Minibinder substitutions against a Pseudanabaena peptidase S1 domain-containing protein

The binder covered a set of strands and nearby loops on a peptidase S1 domain-containing protein from unclassified Pseudanabaena, a surface where hydrophobic side chains lay among lysines and glutamates. All structures and binding effects described here were computed, not observed experimentally.

Target sequence: MNRWFALILIFIPMSVAAAEQQKSVPVQFQGEWNSNLKHCGTNLNDSRLILSAAHIQFYESNGPIKAIVTEGQFELALISKLSGEGGNWLSYRQYRLSADRSKLTDVTNENSKFVRYRCPKNSK

Starting binder, 85 residues: MDDDYFVYIEDDDDVSVYLGDDGFFISFGNASLYVDNDDNEVIFIYYDTKDKRFKFRKFSDVKDKSPAEMISLLKRYRKLFEELE

Backbone model:
Amino acid sequence: MNRWFALILIFIPMSVAAAEQQKSVPVQFQGEWNSNLKHCGTNLNDSRLILSAAHIQFYESNGPIKAIVTEGQFELALISKLSGEGGNWLSYRQYRLSADRSKLTDVTNENSKFVRYRCPKNSK
Amino acid sequence: MDDDYFVYIEDDDDVSVYLGDDGFFISFGNASLYVDNDDNEVIFIYYDTKDKRFKFRKFSDVKDKSPAEMISLLKRYRKLFEELE
């Protein structure tokens, strides 16, 4: 039963934190990330992560980001369709950005957190 | 998210539905549901205000559900998580 009237008159202030769907990855999360800054810009270890507005790239897989959900400026959940070694799969990852924006921690598994550091840009 | 389609429900909550050829995304308050027809998978995402973190659940037994059935599923899971707050 559709009740169009329900939308009209109740403005409940939503002062609590709320997850927001985004059309692109917010800029503070974008860039290259690596667990070892000496390996930035290379494939020398398997922790390399490149995030853009609509694409995610890992060491041996990559693909379009299909859903982007944020809470505040520092928490990000991504659903991506990854391609790699003979297949495609739906991937879920959630990240927490440090206050100084230098660390991006994969917190998908509460018991197995993984820290990446922001790589410097190679050129301007 | 090429397309969006808004559906308002009588319980005062906003529901946003984004329909695509290979799946769709439904958001409802602190909860979201992504359906991928290619993999026959559904991912439910919820921001838990008590634990202050995203939580998720994957479902692989939903390949024959319609968008209307998926909206009903999202509402049930959201209610379950919100009743614990």

At the start, binder F25, Y34, I43 and I45 lay over target A67, V69, I79, L90 and Y92, while acidic binder residues paired with target K66 and K81. Each design was made from the current lead, initially this starting binder, and compared with it. Substitution positions always refer to the binder.

1. The first design changed E to A at position 41, in strand 5, where the glutamate grazed target L90. It scored below the starting binder and was dropped. The alanine also grazed L90, but the pose shifted, so the glutamate may have mattered indirectly.

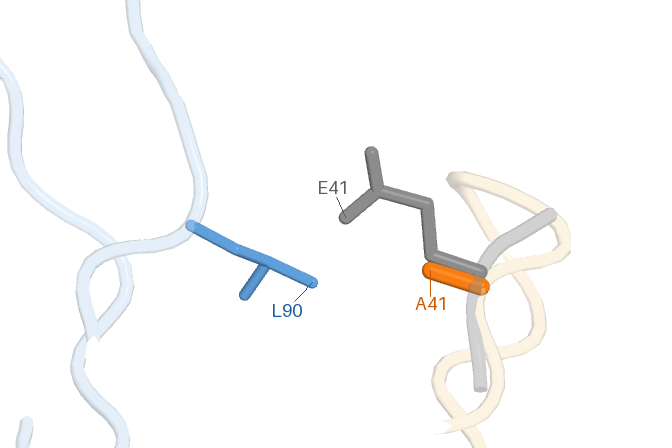
E to A at position 41 near target L90, with the old binder laid onto the new pose, the old side chain gray, the new one orange and target residues blue. The close-ups each come from a single predicted structure, whose polar contacts are dashed; the text counts only contacts that most of the models share.

2. I to M at position 43 replaced a strand 5 residue that rested on target I79, L90 and Y92. This was predicted to be neutral, and the current lead stayed. In a shifted pose, methionine kept I79 and L90 but lost Y92, suggesting some latitude in hydrophobic shape here.

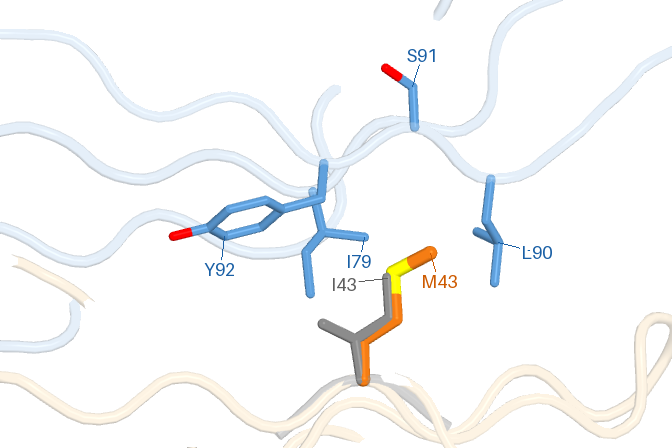
I to M at position 43, with target I79, L90, S91 and Y92.

3. F to Y at position 28 added a hydroxyl to a strand 3 residue with no stable target contact. It was predicted to improve binding and became the current lead. The tyrosine made no lasting contact either. Elsewhere, binder Y47 gained a hydrogen bond to target E75 while other contacts came and went, so any benefit was probably indirect.

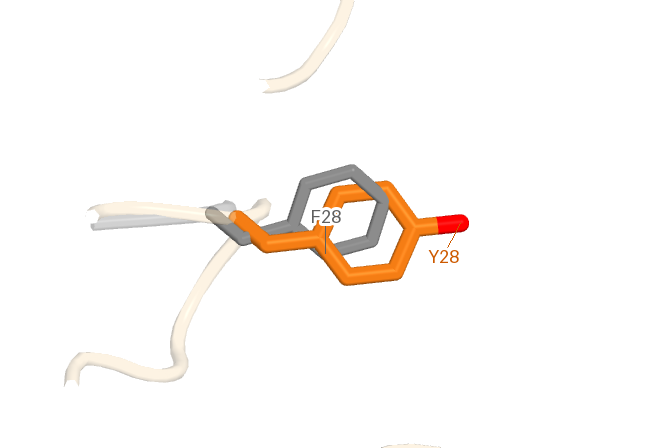
F to Y at position 28, with no target residue close enough to draw.

4. Y to H at position 47 altered a strand 5 residue that lay against target E71 and E75 and hydrogen-bonded to E75. The design scored far below the current lead, and no reliable pose emerged. Histidine's shorter reach may have kept it from serving the two glutamates as tyrosine had.

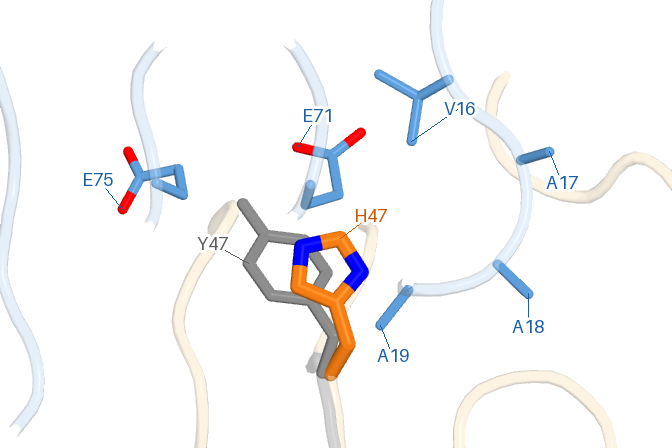
Y to H at position 47, with target V16 to A19, E71 and E75.

5. L to I at position 74 changed a helix residue that had no persistent contact with the target. This was predicted to be beneficial and was carried forward. The isoleucine also stayed off the interface, though binder N30 gained a hydrogen bond to the backbone of target A18. Altered packing within the binder was one possible cause.

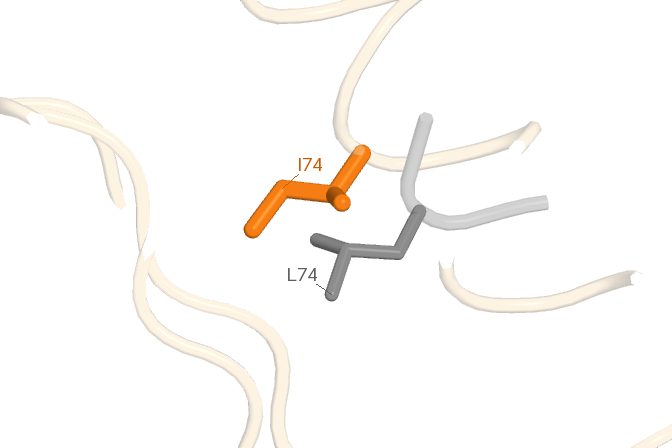
L to I at position 74, with no target residue within drawing range.

6. D to E at position 38 lengthened a loop residue that, in the current lead, had no stable target contact. It was predicted to impair binding severely and was discarded. The glutamate formed a salt bridge with target K81, as did binder D39, but binder D22 lost its packing on target K66 and binder N30 its bond to target A18. Reaching K81 may have come at the expense of the fit elsewhere.

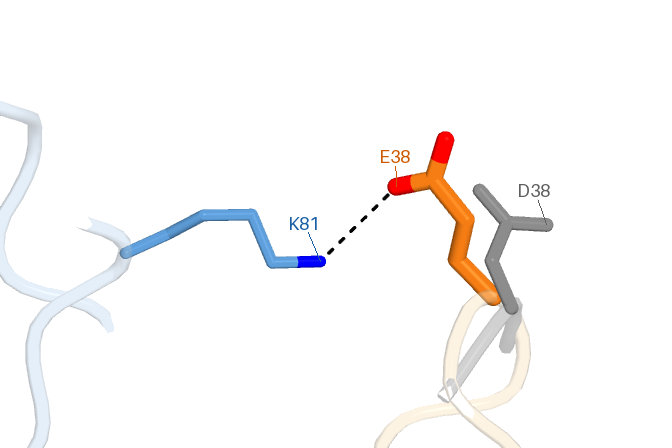
D to E at position 38, with target K81.

7. This design combined D to I at position 14, V to A at position 42 and K to Y at position 52. Of the old residues, only K52 in strand 6 held the target steadily, through a backbone hydrogen bond to target R96. The design was superior by the score, and all three substitutions were kept. I14 and A42 made no lasting contact, and Y52 only brushed target E75 and R96. Binder D36 and D39 gained contacts around target K81 and L90, which may have helped, but no single substitution could be credited.

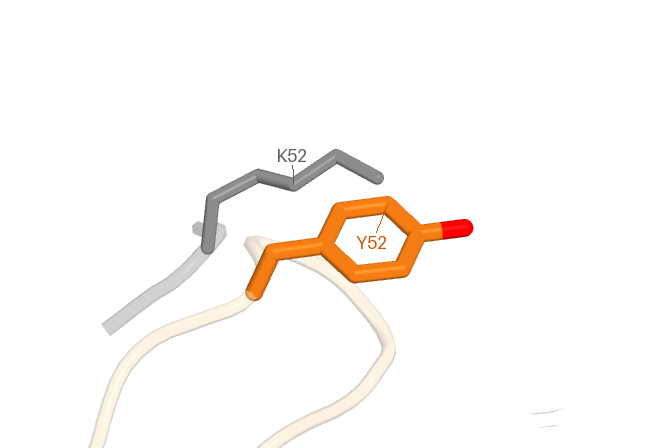
K to Y at position 52, with no target residue close enough to draw.

8. N to D at position 30 put a charge on a loop residue that hydrogen-bonded to the backbone of target A19. It was predicted to be deleterious and was not kept. The bond to A19 survived, but hydrogen bonds were lost between binder Y47 and target E71 and between binder D39 and target L90. A neutral amide perhaps suited this alanine-rich target loop better.

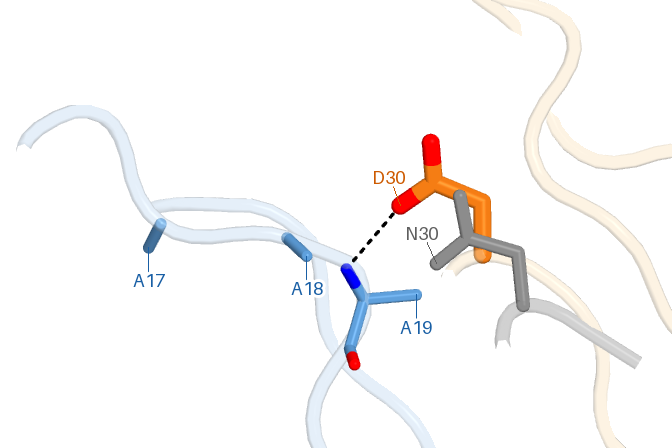
N to D at position 30, with target A17, A18 and A19.

9. I to V at position 26 and S to E at position 27, both in strand 3, accompanied N to D at position 30. Only N30 had a steady contact, with target A19. The design was far inferior by the score. V26 and D30 had no stable contacts, while E27 hydrogen-bonded to the backbone of target Q21. Binder F25 and I45 lost target V69 and A77, respectively, so poorer hydrophobic packing may have contributed.

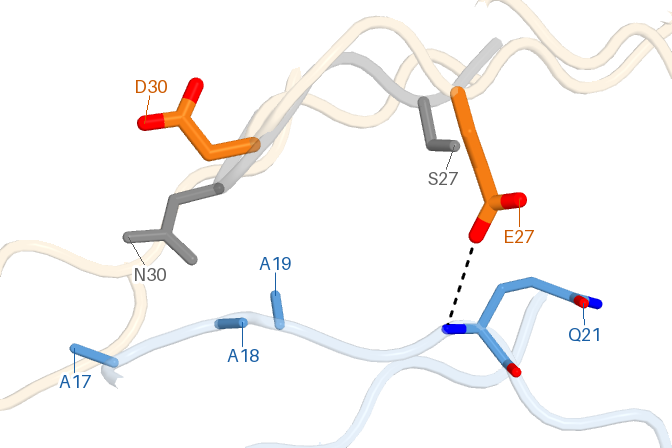
N to D at position 30 and S to E at position 27, with target A17 to A19 and Q21.

10. G to D at position 20, S to E at position 27 and Y to L at position 77 changed a loop, a strand and the helix, none at a steady target contact. Together they were predicted to be highly damaging. The model found no dependable pose, and the cause could not be assigned to one substitution.

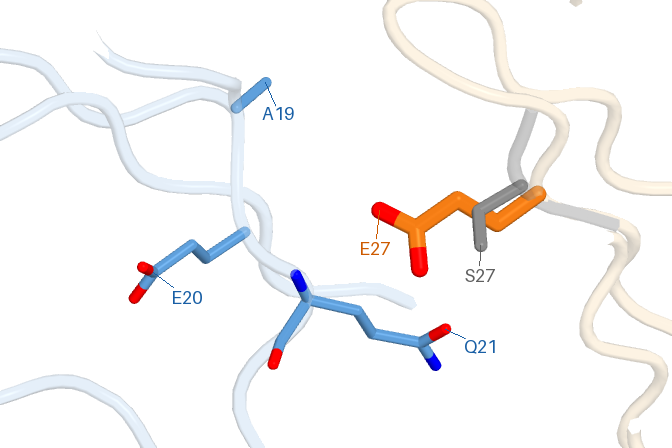
S to E at position 27, with target A19, E20 and Q21.

11. D to F at position 4 replaced a loop residue near the binder's N terminus that made no lasting target contact. It was predicted to be tolerated, without gain, and the current lead remained. The phenylalanine found no partner either, which probably explained why so large a chemical change mattered so little.

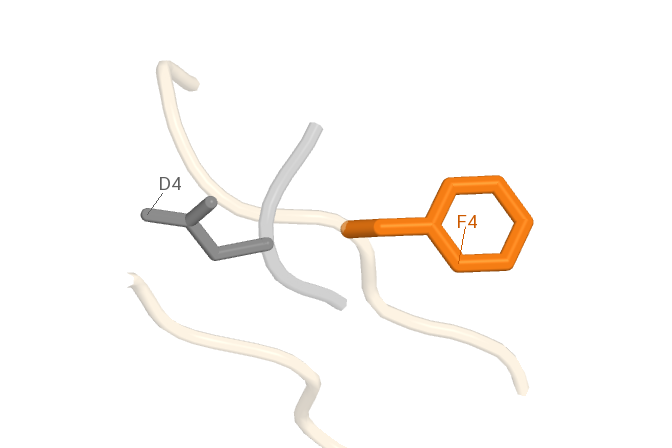
D to F at position 4, with no target residue near enough to show.

12. S to E at position 27 was then made alone, at a serine with no stable target contact. The design scored below the current lead. The glutamate lay against target Q21, but binder N30, I45 and Y47 lost interactions with target A19, A77 and E71, respectively. The longer, charged side chain may have unsettled the neighboring interface.

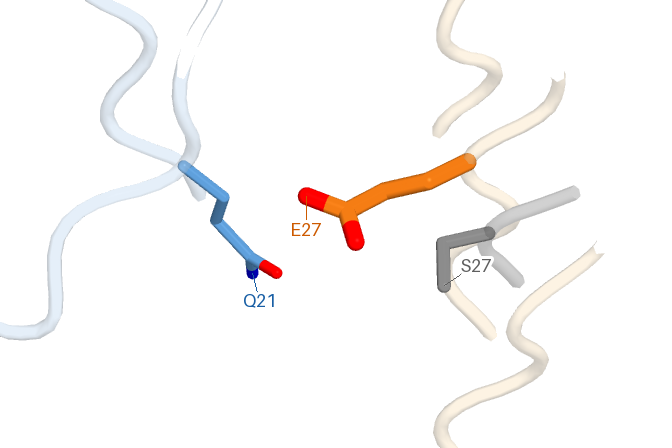
S to E at position 27, with target Q21.

13. S to V at position 32 enlarged a strand 4 residue that only skimmed target V69. This was predicted to be strongly deleterious. The valine settled against V69, but binder F25 lost that same partner, and binder N30 lost its bond to target A19. The added bulk may have displaced an existing contact instead of filling empty space.

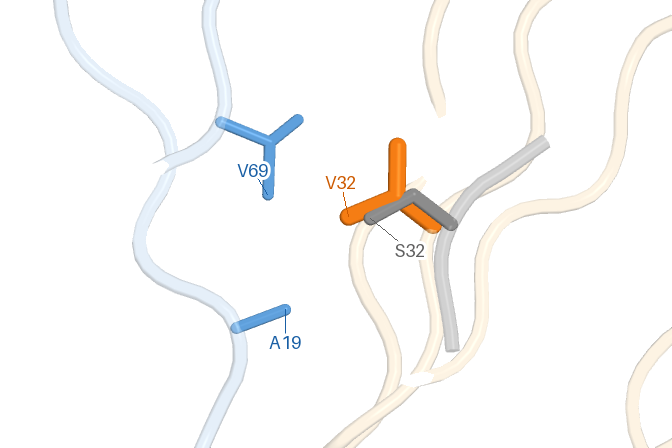
S to V at position 32, with target A19 and V69.

14. F to Y at position 56 modified a strand 6 ring resting on target Y92 and T108. It was predicted to impair binding and was set aside. Tyrosine kept both partners, so the contacts did not explain the result, although sheltering a hydroxyl from water can be costly.

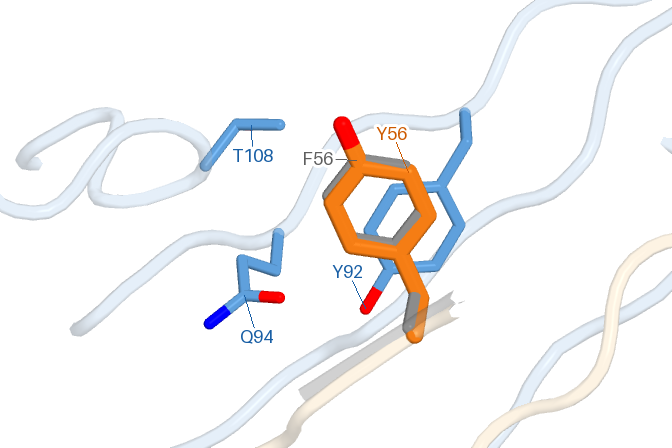
F to Y at position 56, with target Y92, Q94 and T108.

15. F to H at position 54 replaced a strand 6 residue that nestled against target V69, T70, E71, E75, L76 and A77 and made a backbone hydrogen bond to target Q94. The design scored far below the current lead. The pose shifted, and of these partners histidine kept only A77 and Q94. The smaller, more polar ring apparently could not fill the site.

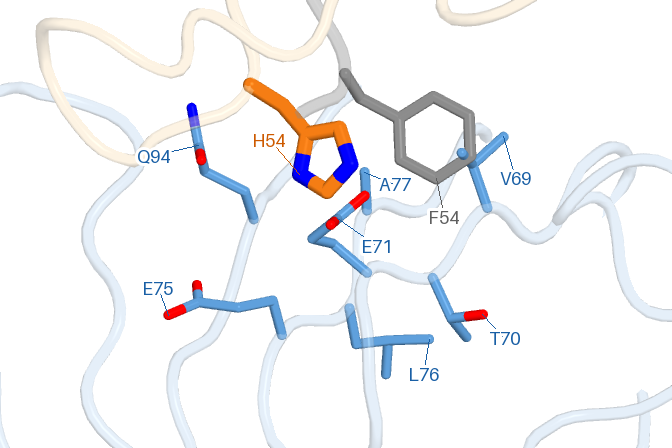
F to H at position 54, with target V69 to E71, E75 to A77 and Q94.

16. G to D at position 20 was made alone, in a loop where the glycine had no steady target contact. It was inferior by the score. The aspartate only grazed target K66, forming no salt bridge, and binder D39 lost its packing on target K81. The loop may have depended on glycine's backbone freedom.

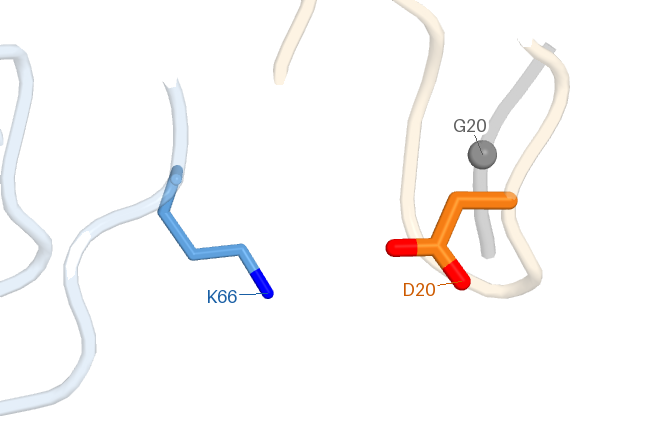
G to D at position 20, with target K66.

17. D to N at position 3, N to D at position 30 and K to L at position 55 were combined. D3 had no stable contact, N30 bonded to the target A19 backbone, and K55 brushed target Q94. The design was predicted to impair binding greatly and gave no trustworthy pose. D30 had scored poorly alone, but its share of this larger loss was unknown.

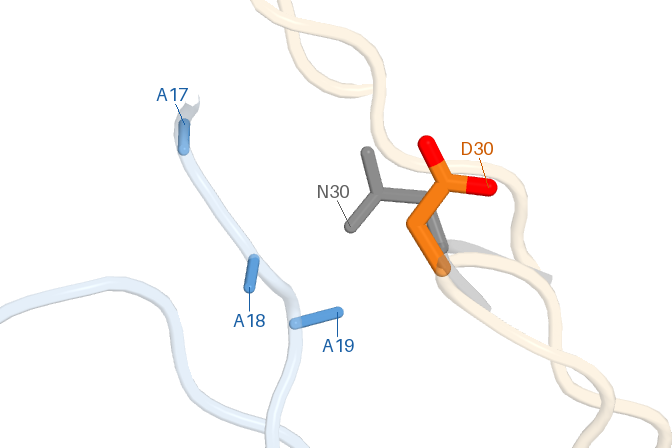
N to D at position 30, with the variant laid onto the earlier design's pose and target A17, A18 and A19 shown.

Design 7 was the best overall, scoring far above the starting binder with a confidently predicted interface. It carried I14, Y28, A42, Y52 and I74, none of which made a substantial direct contact.

Final binder: MDDDYFVYIEDDDIVSVYLGDDGFFISYGNASLYVDNDDNEAIFIYYDTKDYRFKFRKFSDVKDKSPAEMISLIKRYRKLFEELE

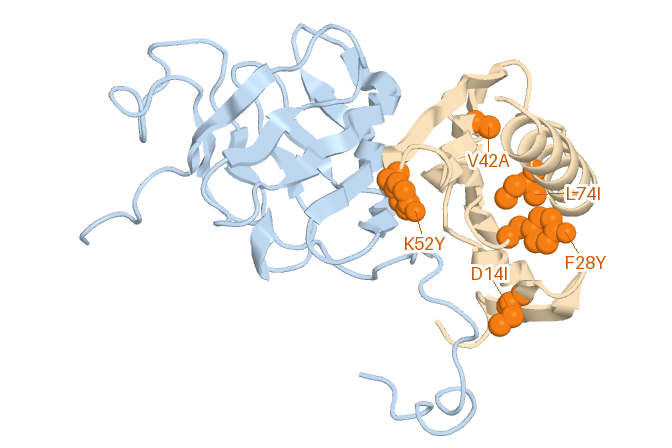
The final complex, with the target pale blue, the binder pale orange and side chains that differ from the start as orange spheres.

The predictions favored a hydrophobic center with polar edges. Binder position 54 called for a large nonpolar ring against target V69, L76 and A77, position 47 for tyrosine beside target E71, and position 56 for phenylalanine on target Y92 and T108. Position 43 accepted isoleucine or methionine over target I79 and L90. Binder F25, Y34 and I45 completed the packing, and binder D22, D36 and D39 paired with target K66 or K81, though none of these six was varied.

Around that center, the predictions favored keeping binder G20, S27, N30, S32, D38 and E41. They disfavored histidine at 47 or 54, a hydroxyl on the ring at 56, valine at 32, and new or longer acidic side chains at 20, 27, 30 and 38. A new contact was a poor guide when established ones were lost alongside it.